# A minibinder for a strand edge and its flanking helices

An exposed β-strand edge asks a binder to satisfy backbone hydrogen bonds while also fitting the side chains on either side. On this target, a short chain dehydrogenase from Pseudomonadota, the strand ran between largely nonpolar helical surfaces bordered by charges. The starting design was a 91-residue minibinder.

Target sequence: MMSIIISRIYGATKAFVLFLSQGLSLELAPQGVYVQAVLPAATRTEIWQRSGTDINTISALMEVGELVDAALVGFDRREPVTIPPLYDIEQWGAYQTARQAMLLGFAQEHAAERYRIISE

Starting binder: MSEREPEPGAIIVELAEGMDPAEVLEAFRRRLRERPGALPFVLRASAANPARTLRGVERIKRIIASLSPEERRRLVEEGNAGEYLLELADD

Predicted structure:
Amino acid sequence: MMSIIISRIYGATKAFVLFLSQGLSLELAPQGVYVQAVLPAATRTEIWQRSGTDINTISALMEVGELVDAALVGFDRREPVTIPPLYDIEQWGAYQTARQAMLLGFAQEHAAERYRIISE
Amino acid sequence: MSEREPEPGAIIVELAEGMDPAEVLEAFRRRLRERPGALPFVLRASAANPARTLRGVERIKRIIASLSPEERRRLVEEGNAGEYLLELADD
């Protein structure tokens, strides 16, 4: 993740949707239901009014039709997460893989050795 | 490899501030009616109202559980997905 978490002040809401979608995907998989999360960029209303120039309008805005088209391209590819404004998709893929691997390791009864105070 | 058509799916969409939910929903409806092999349930997710989001998910699960694979195919082929675009429209 992404400079996306921070770039438009929407990181917390995107994190909610990511975790919700992952949980739902796991729950619905036995029923054969694919779940896709779609995370858009910031809107033009908030950013360009405060910043006042073309740069924020160009970099921050996406028309509704473009958003929906991108979502459906991701749908056809069976992407679990589609982030239409994210141009560097390889970094997202690496992040997602690492995140999934970490989640599998959280079901431990004891802290990792590196946090144990005494014996090794 | 025999997977030619998408299976039924749920699209969980976060709407950015300033996006009109009705406009987004209509854009989805228009495109989905033209797409064979899609049975999407489009749900608006919001951190500000997680209980509503979860209720929408439970409704989607109940509808899907009530459908046989053949019924799912028919709904996709007939373009009736619009009947299941519930939480985006009711925001």

Computation, not measurement, supplied every structure and every verdict on whether a change strengthened, weakened or maintained binding.

The binder's first strand paired with target Tyr34, Gln36 and Val38. Its first helix lay against target Val64, Val68 and Leu72, and its second reached target Phe16, Leu24 and Glu27. Each candidate was made from the best design so far, the parent, and compared with it. All changes were to the binder.

## The first strand and first helix

The first candidate had proline in place of Val13, proline in place of Leu15 and glutamine in place of Met19. In the first strand, Val13 had rested on target Val38. In the following loop, Leu15 had no stable partner, while Met19 lay against target Pro40 and Leu67. Predicted affinity fell. Pro13 only grazed Val38, Pro15 brushed target Tyr10, and Gln19 hydrogen-bonded to the backbone of target Met62. Lost nonpolar contact and proline's poor fit in a strand were both plausible causes.

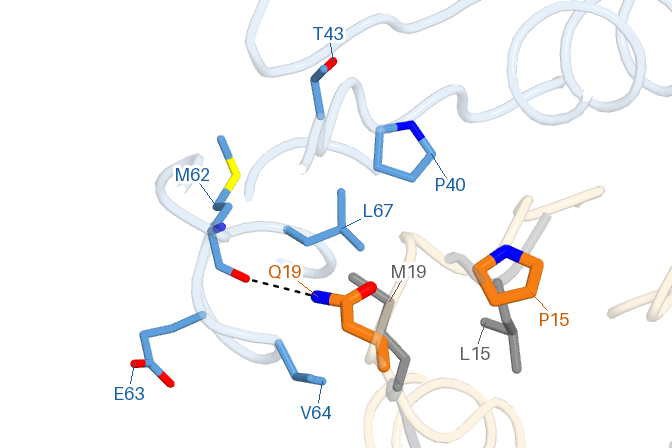
Glutamine in place of Met19 and proline in place of Leu15 near target Pro40, Met62 and Leu67, with old side chains gray, new ones orange and target residues blue. Only one of the repeated predictions is pictured each time, with dashes for its possible hydrogen bonds; the discussion ignores those that don't recur across predictions.

Next came arginine in place of Ala10, asparagine in place of Glu14 and phenylalanine in place of Arg31. Ala10 had paired with the backbone of target Tyr34 and Gln36, and Glu14 with that of Val38, also touching Thr13, Lys14 and Val17. Arg31, in the first helix, had lain on target Val68 and Leu72 and formed a salt bridge with Asp69. The combination lowered predicted affinity. The binder shifted and lost much of its original strand pairing, which Phe31's contacts with target Leu72, Phe75 and Asp76 apparently could not offset.

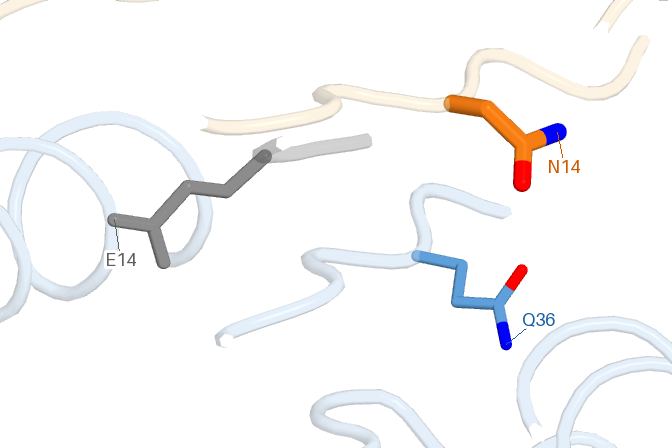
Asparagine in place of Glu14 near target Gln36, with the old binder laid onto the new pose.

Proline was then tried in place of Phe28, whose ring projected from the first helix onto target Val68, Ala71 and Leu72. Predicted affinity fell sharply, and no reliable binding arrangement emerged. Proline removed the ring and, lacking an amide hydrogen, probably disrupted the helix too.

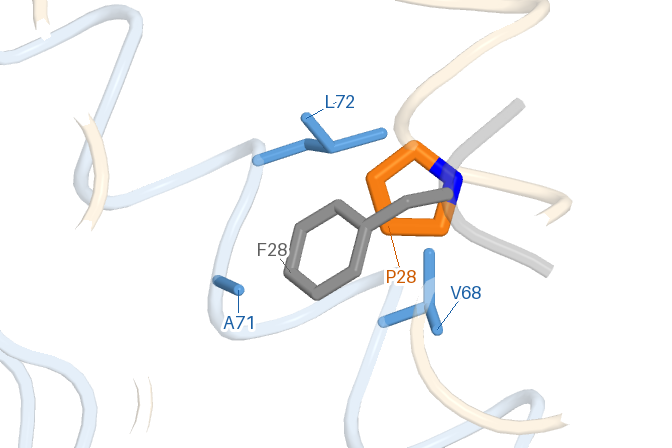
Proline in place of Phe28 beside target Val68, Ala71 and Leu72.

## The two strands and the surface around target Phe75

Another candidate combined valine in place of Ala10, leucine in place of Ala38 and alanine in place of Pro40. Ala10 had supplied backbone pairing. In the second strand, Ala38 had no lasting contact and Pro40 skimmed target Phe75. Predicted affinity rose, and this became the parent. Val10 kept the pairing, Leu38 reached Phe75, and Ala40 had no steady partner. Added packing or a more regular second strand could have explained the gain.

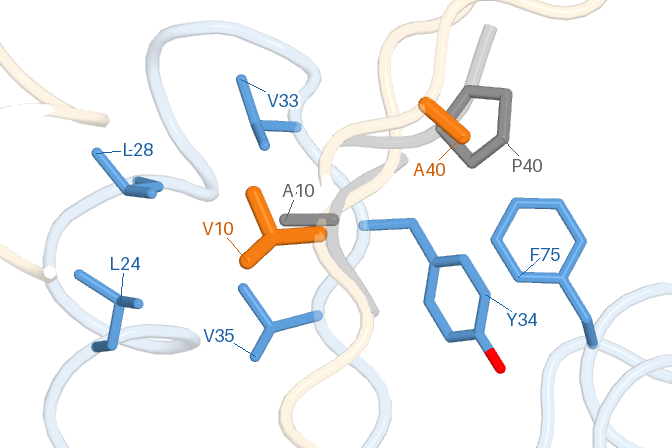
Valine in place of Ala10 and alanine in place of Pro40, with target Leu24, Val33, Tyr34, Val35 and Phe75.

A partial reversal put alanine in place of Val10, in the paired strand, and alanine in place of Leu38, which touched target Phe75. Predicted affinity held about level. The pairing survived and the contact from position 38 disappeared. Since only Ala40 still distinguished this candidate from the start, removing Pro40 probably accounted for much of the earlier gain, perhaps by freeing the strand's backbone. The parent kept Val10 and Leu38.

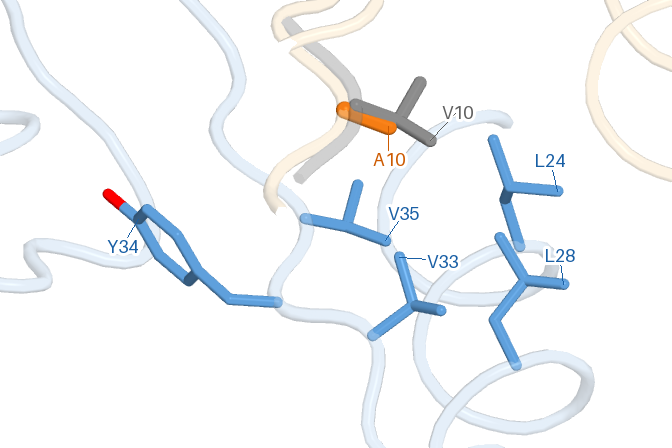
Alanine in place of Val10 near target Leu24, Leu28, Val33, Tyr34 and Val35.

Back on the first helix, glutamine in place of Phe28 altered the side chain covering target Val68, Ala71 and Leu72. There was a fall in predicted affinity. Gln28 reached only Val68. Because glutamine suits helices, the loss suggested that broad nonpolar coverage mattered here, beyond preserving the backbone.

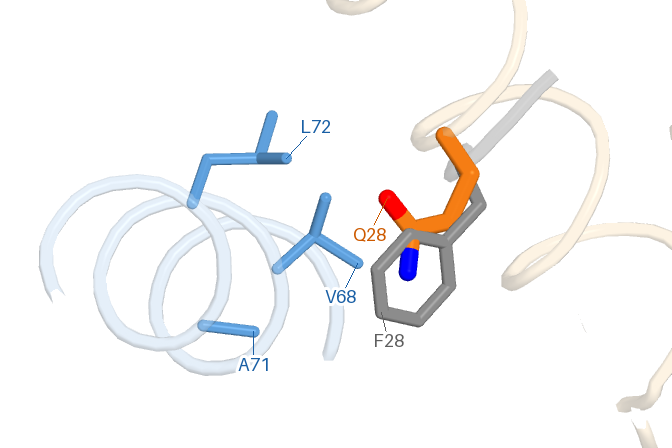
Glutamine in place of Phe28 facing target Val68, Ala71 and Leu72.

The next change was phenylalanine in place of Arg44, a second-strand residue with no consistent target contact. Predicted affinity rose, so the change was carried forward. Phe44 had no steady partner either. Elsewhere, binder Glu14 gained contact with target Leu39 and binder Val13 lost it with Val38. The contacts did not explain the rise, which may have come from the binder's own fold.

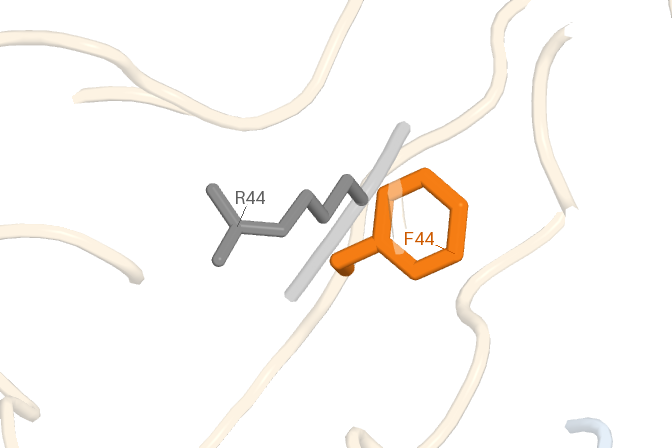
Phenylalanine in place of Arg44, with no target residue close enough to be drawn.

Isoleucine in place of Pro8 was paired with tryptophan in place of Leu38. In this parent, Pro8 of the first strand only brushed target Gly32, Val33 and Tyr34, while Leu38 lay on Phe75. The pair raised predicted affinity and gave a new parent. Ile8 packed against Val33 and hydrogen-bonded to the backbone of Tyr34, and Trp38 spanned target Tyr34, Phe75 and Arg78. Isoleucine favors strands, and a broad indole suits aromatic and arginine neighbors, so either or both may have helped.

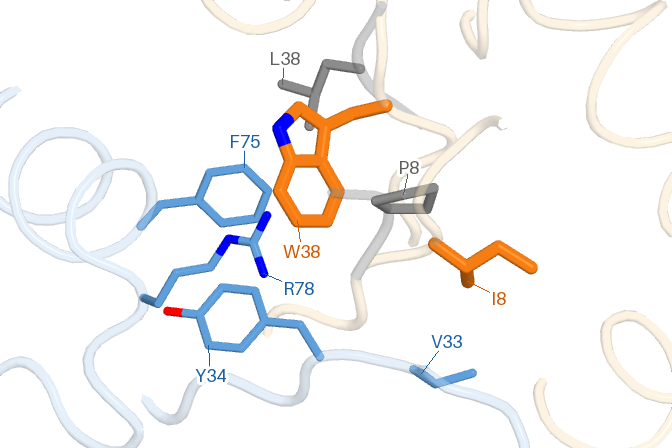
Isoleucine in place of Pro8 and tryptophan in place of Leu38 against target Val33, Tyr34, Phe75 and Arg78.

## The rim and the helical contacts

At the start of the first strand, arginine in place of Glu7 reversed a charge that had formed a salt bridge with target Arg78. Predicted affinity barely moved, and the parent stayed. Arg7 now sat near a like charge, but water and flexible side chains may have softened both the earlier attraction and the new repulsion.

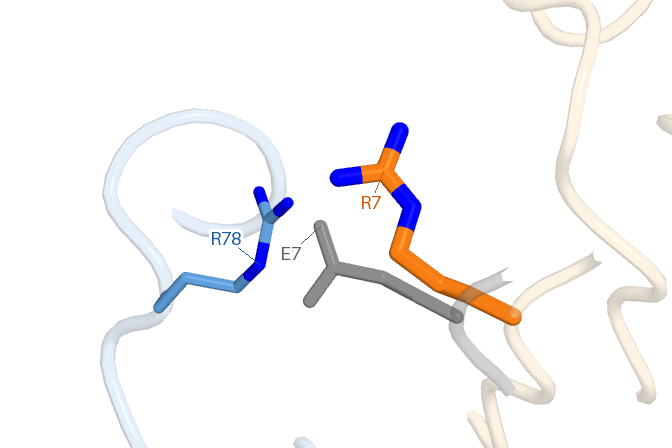
Arginine in place of Glu7 next to target Arg78.

One candidate carried aspartate in place of Glu23 and serine in place of Thr53. Glu23, in the first helix, had touched target Val64, and Thr53, in the second, had touched Phe16. With predicted affinity essentially unchanged, neither was adopted. Asp23 scarcely reached Val64, whereas Ser53 stayed on Phe16. The carbon trimmed from each side chain had apparently contributed little.

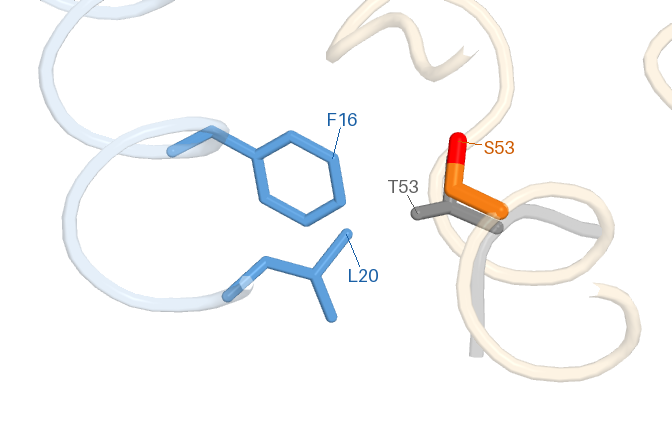
Serine in place of Thr53 near target Phe16 and Leu20.

In the loop after the first strand, phenylalanine went in place of Glu17, which had lightly touched target Ala42, Thr43 and Trp48. Predicted affinity stayed about the same, as did the parent. Phe17 did settle against target Tyr10 and Trp48, but ordering a loop may have cost as much as the aromatic contact offered.

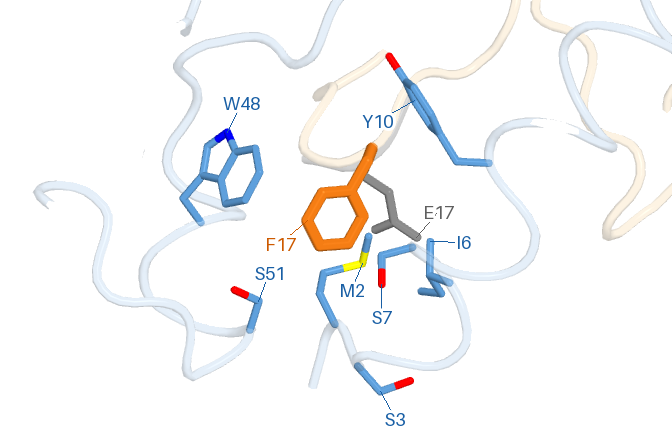
Phenylalanine in place of Glu17 near target Tyr10 and Trp48.

Glutamate in place of Phe28 came with phenylalanine in place of Ser46 and phenylalanine in place of Pro50. Phe28 had covered target Val68, Ala71 and Leu72. Ser46, in a loop, had grazed target Thr13 and Phe16, and Pro50, in the second helix, had rested on Phe16. Predicted affinity dropped. Glu28 retained only Val68, Phe46 merely brushed Phe16, and Phe50 kept the contact that proline had made. The loss at position 28 resembled that with glutamine and was a likely contributor, though not isolated here.

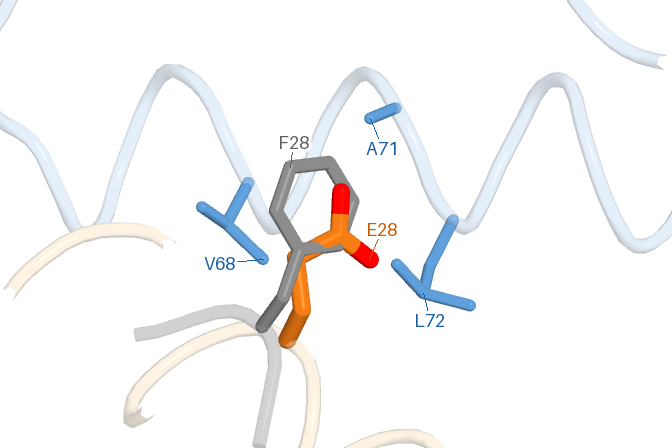
Glutamate in place of Phe28 opposite target Val68, Ala71 and Leu72.

A further candidate had lysine in place of Val10, isoleucine in place of Phe28 and asparagine in place of Arg35. Val10 had paired with the target strand, and Phe28 had covered the Val68, Ala71 and Leu72 patch. Arg35, just past the first helix, had touched target Leu72 and formed a salt bridge with Asp76. A large fall in predicted affinity followed. Lys10 kept its backbone bonds, but Ile28, although nonpolar, reached only Val68, and Asn35 lost hold of the target. These losses may have compounded the cost of a charge near target Leu24, Leu28 and Val35.

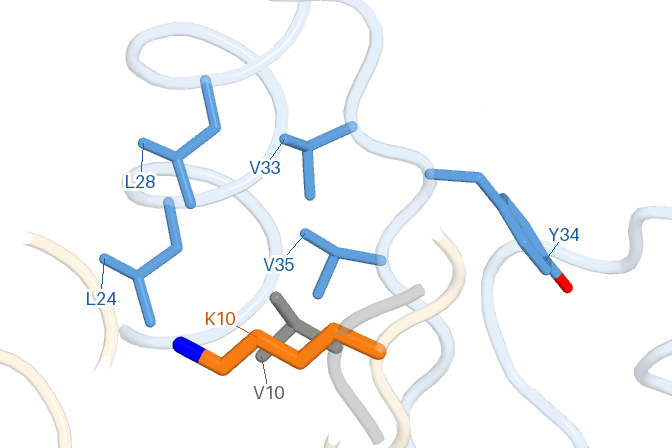
Lysine in place of Val10 near target Leu24, Leu28, Val33, Tyr34 and Val35.

## The end of the paired strand and the adjoining loop

Aspartate in place of Glu14 shortened a well-connected residue. In this parent, Glu14 touched target Thr13, Lys14, Val17, Leu39 and Pro40, formed a salt bridge with Lys14 and paired with the backbone of Val38. Predicted affinity was largely preserved, and the parent was retained. Asp14 lost the salt bridge but kept Val17, Leu39 and the backbone pairing, suggesting that the side chain's full reach was dispensable.

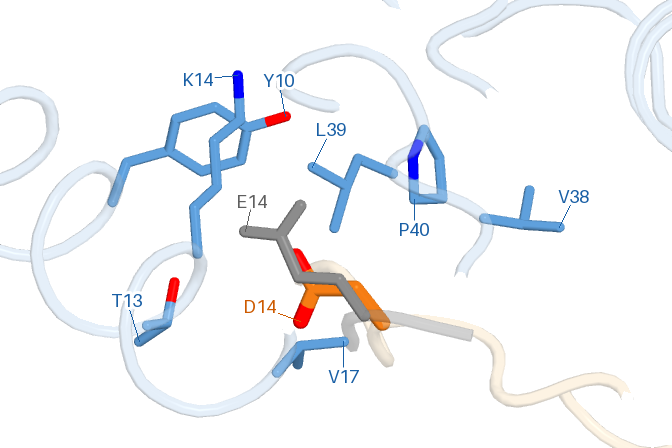
Aspartate in place of Glu14 among target Thr13, Lys14, Val17, Val38 and Leu39.

Glutamine in place of Glu14 removed the charge that had engaged target Lys14 while keeping the length. Little happened to predicted affinity, and Glu14 stayed. Gln14 retained the packing and the bond to target Val38 without the salt bridge, again implying that this ion pair added little.

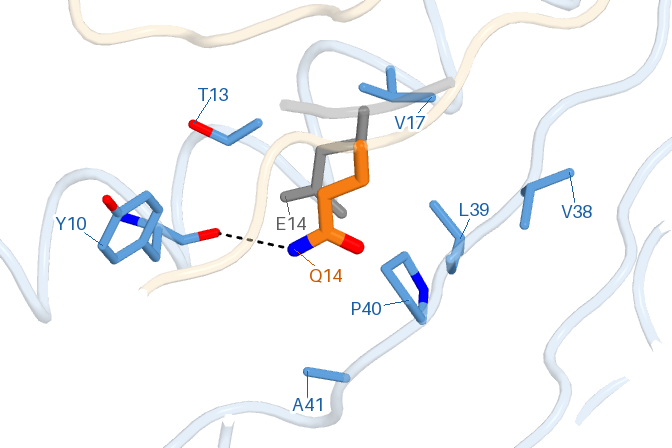
Glutamine in place of Glu14 among target Thr13, Val17, Val38, Leu39 and Pro40.

Glutamate in place of Val10 was combined with arginine in place of Glu14. Both old residues had paired with the target strand, Val10 at Tyr34 and Gln36 and Glu14 at Val38. Predicted affinity fell steeply, leaving no dependable model of the complex. Glu10 may have brought a charge into nonpolar surroundings, and Arg14 may have been crowded or repelled by target Lys14, but their effects could not be separated.

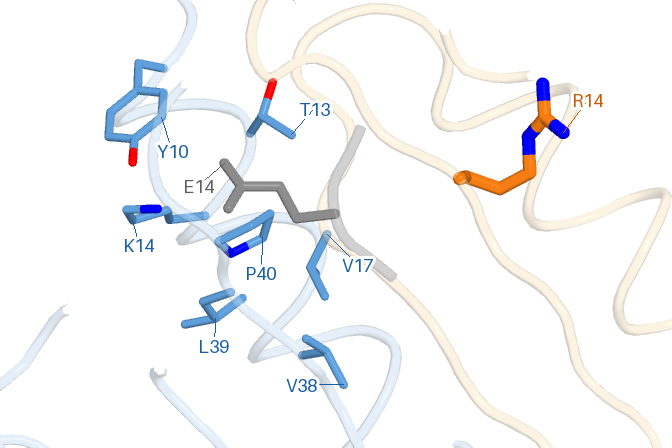
Arginine in place of Glu14, laid onto the parent's pose near target Thr13, Lys14, Val17 and Val38.

In the adjoining loop, asparagine went in place of Gly18, whose backbone had hydrogen-bonded to target Thr45. Predicted affinity remained similar, and the change was not kept. Asn18 made no stable contact, so that peripheral bond was probably worth little.

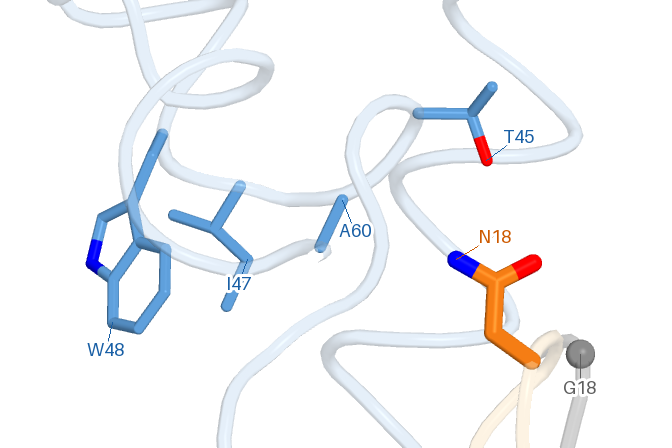
Asparagine in place of Gly18 near target Thr45, Ile47 and Trp48.

## What this target wants from a binder

The best design differed from the start by Ile8, Val10, Trp38, Ala40 and Phe44. Its predicted affinity was far higher, and its interface was modelled with confidence.

Final binder: MSEREPEIGVIIVELAEGMDPAEVLEAFRRRLRERPGWLAFVLFASAANPARTLRGVERIKRIIASLSPEERRRLVEEGNAGEYLLELADD

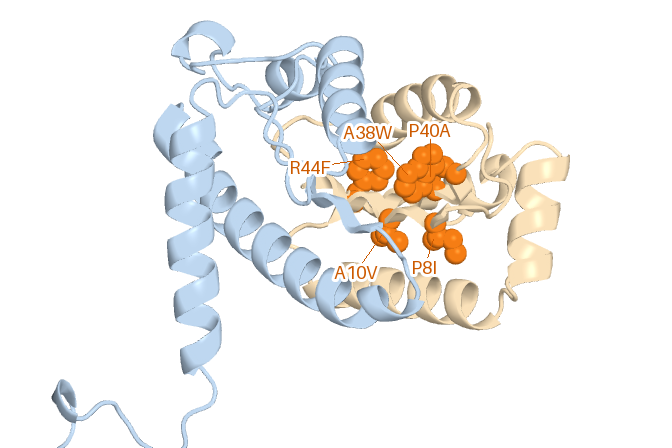
The final complex, with the target pale blue, the binder pale orange and side chains that differ from the start as orange spheres.

The predictions favored a continuous strand, with binder positions 8, 10, 12 and 14 pairing to target Tyr34, Gln36 and Val38. Isoleucine suited position 8, alanine or valine position 10, and glutamate, aspartate or glutamine position 14. Every candidate with a charge at position 10 fared worse, though each carried other changes.

Beside the strand, the predictions favored phenylalanine at binder position 28, since no replacement tried covered target Val68, Ala71 and Leu72 as it did. Tryptophan at 38, introduced together with Ile8, covered target Tyr34, Phe75 and Arg78. Binder Arg31 and Arg35 combined packing with salt bridges to target Asp69 and Asp76, although neither was tested alone. Ala40 and Phe44 appeared to help indirectly, while the rim at positions 7, 17, 18, 23 and 53 tolerated the changes tried.

On these predictions, the features to avoid were proline within the binder's strands or the middle of its first helix, charge at position 10, arginine at 14 alongside such a charge, and any side chain at 28 that left the target's nonpolar patch uncovered.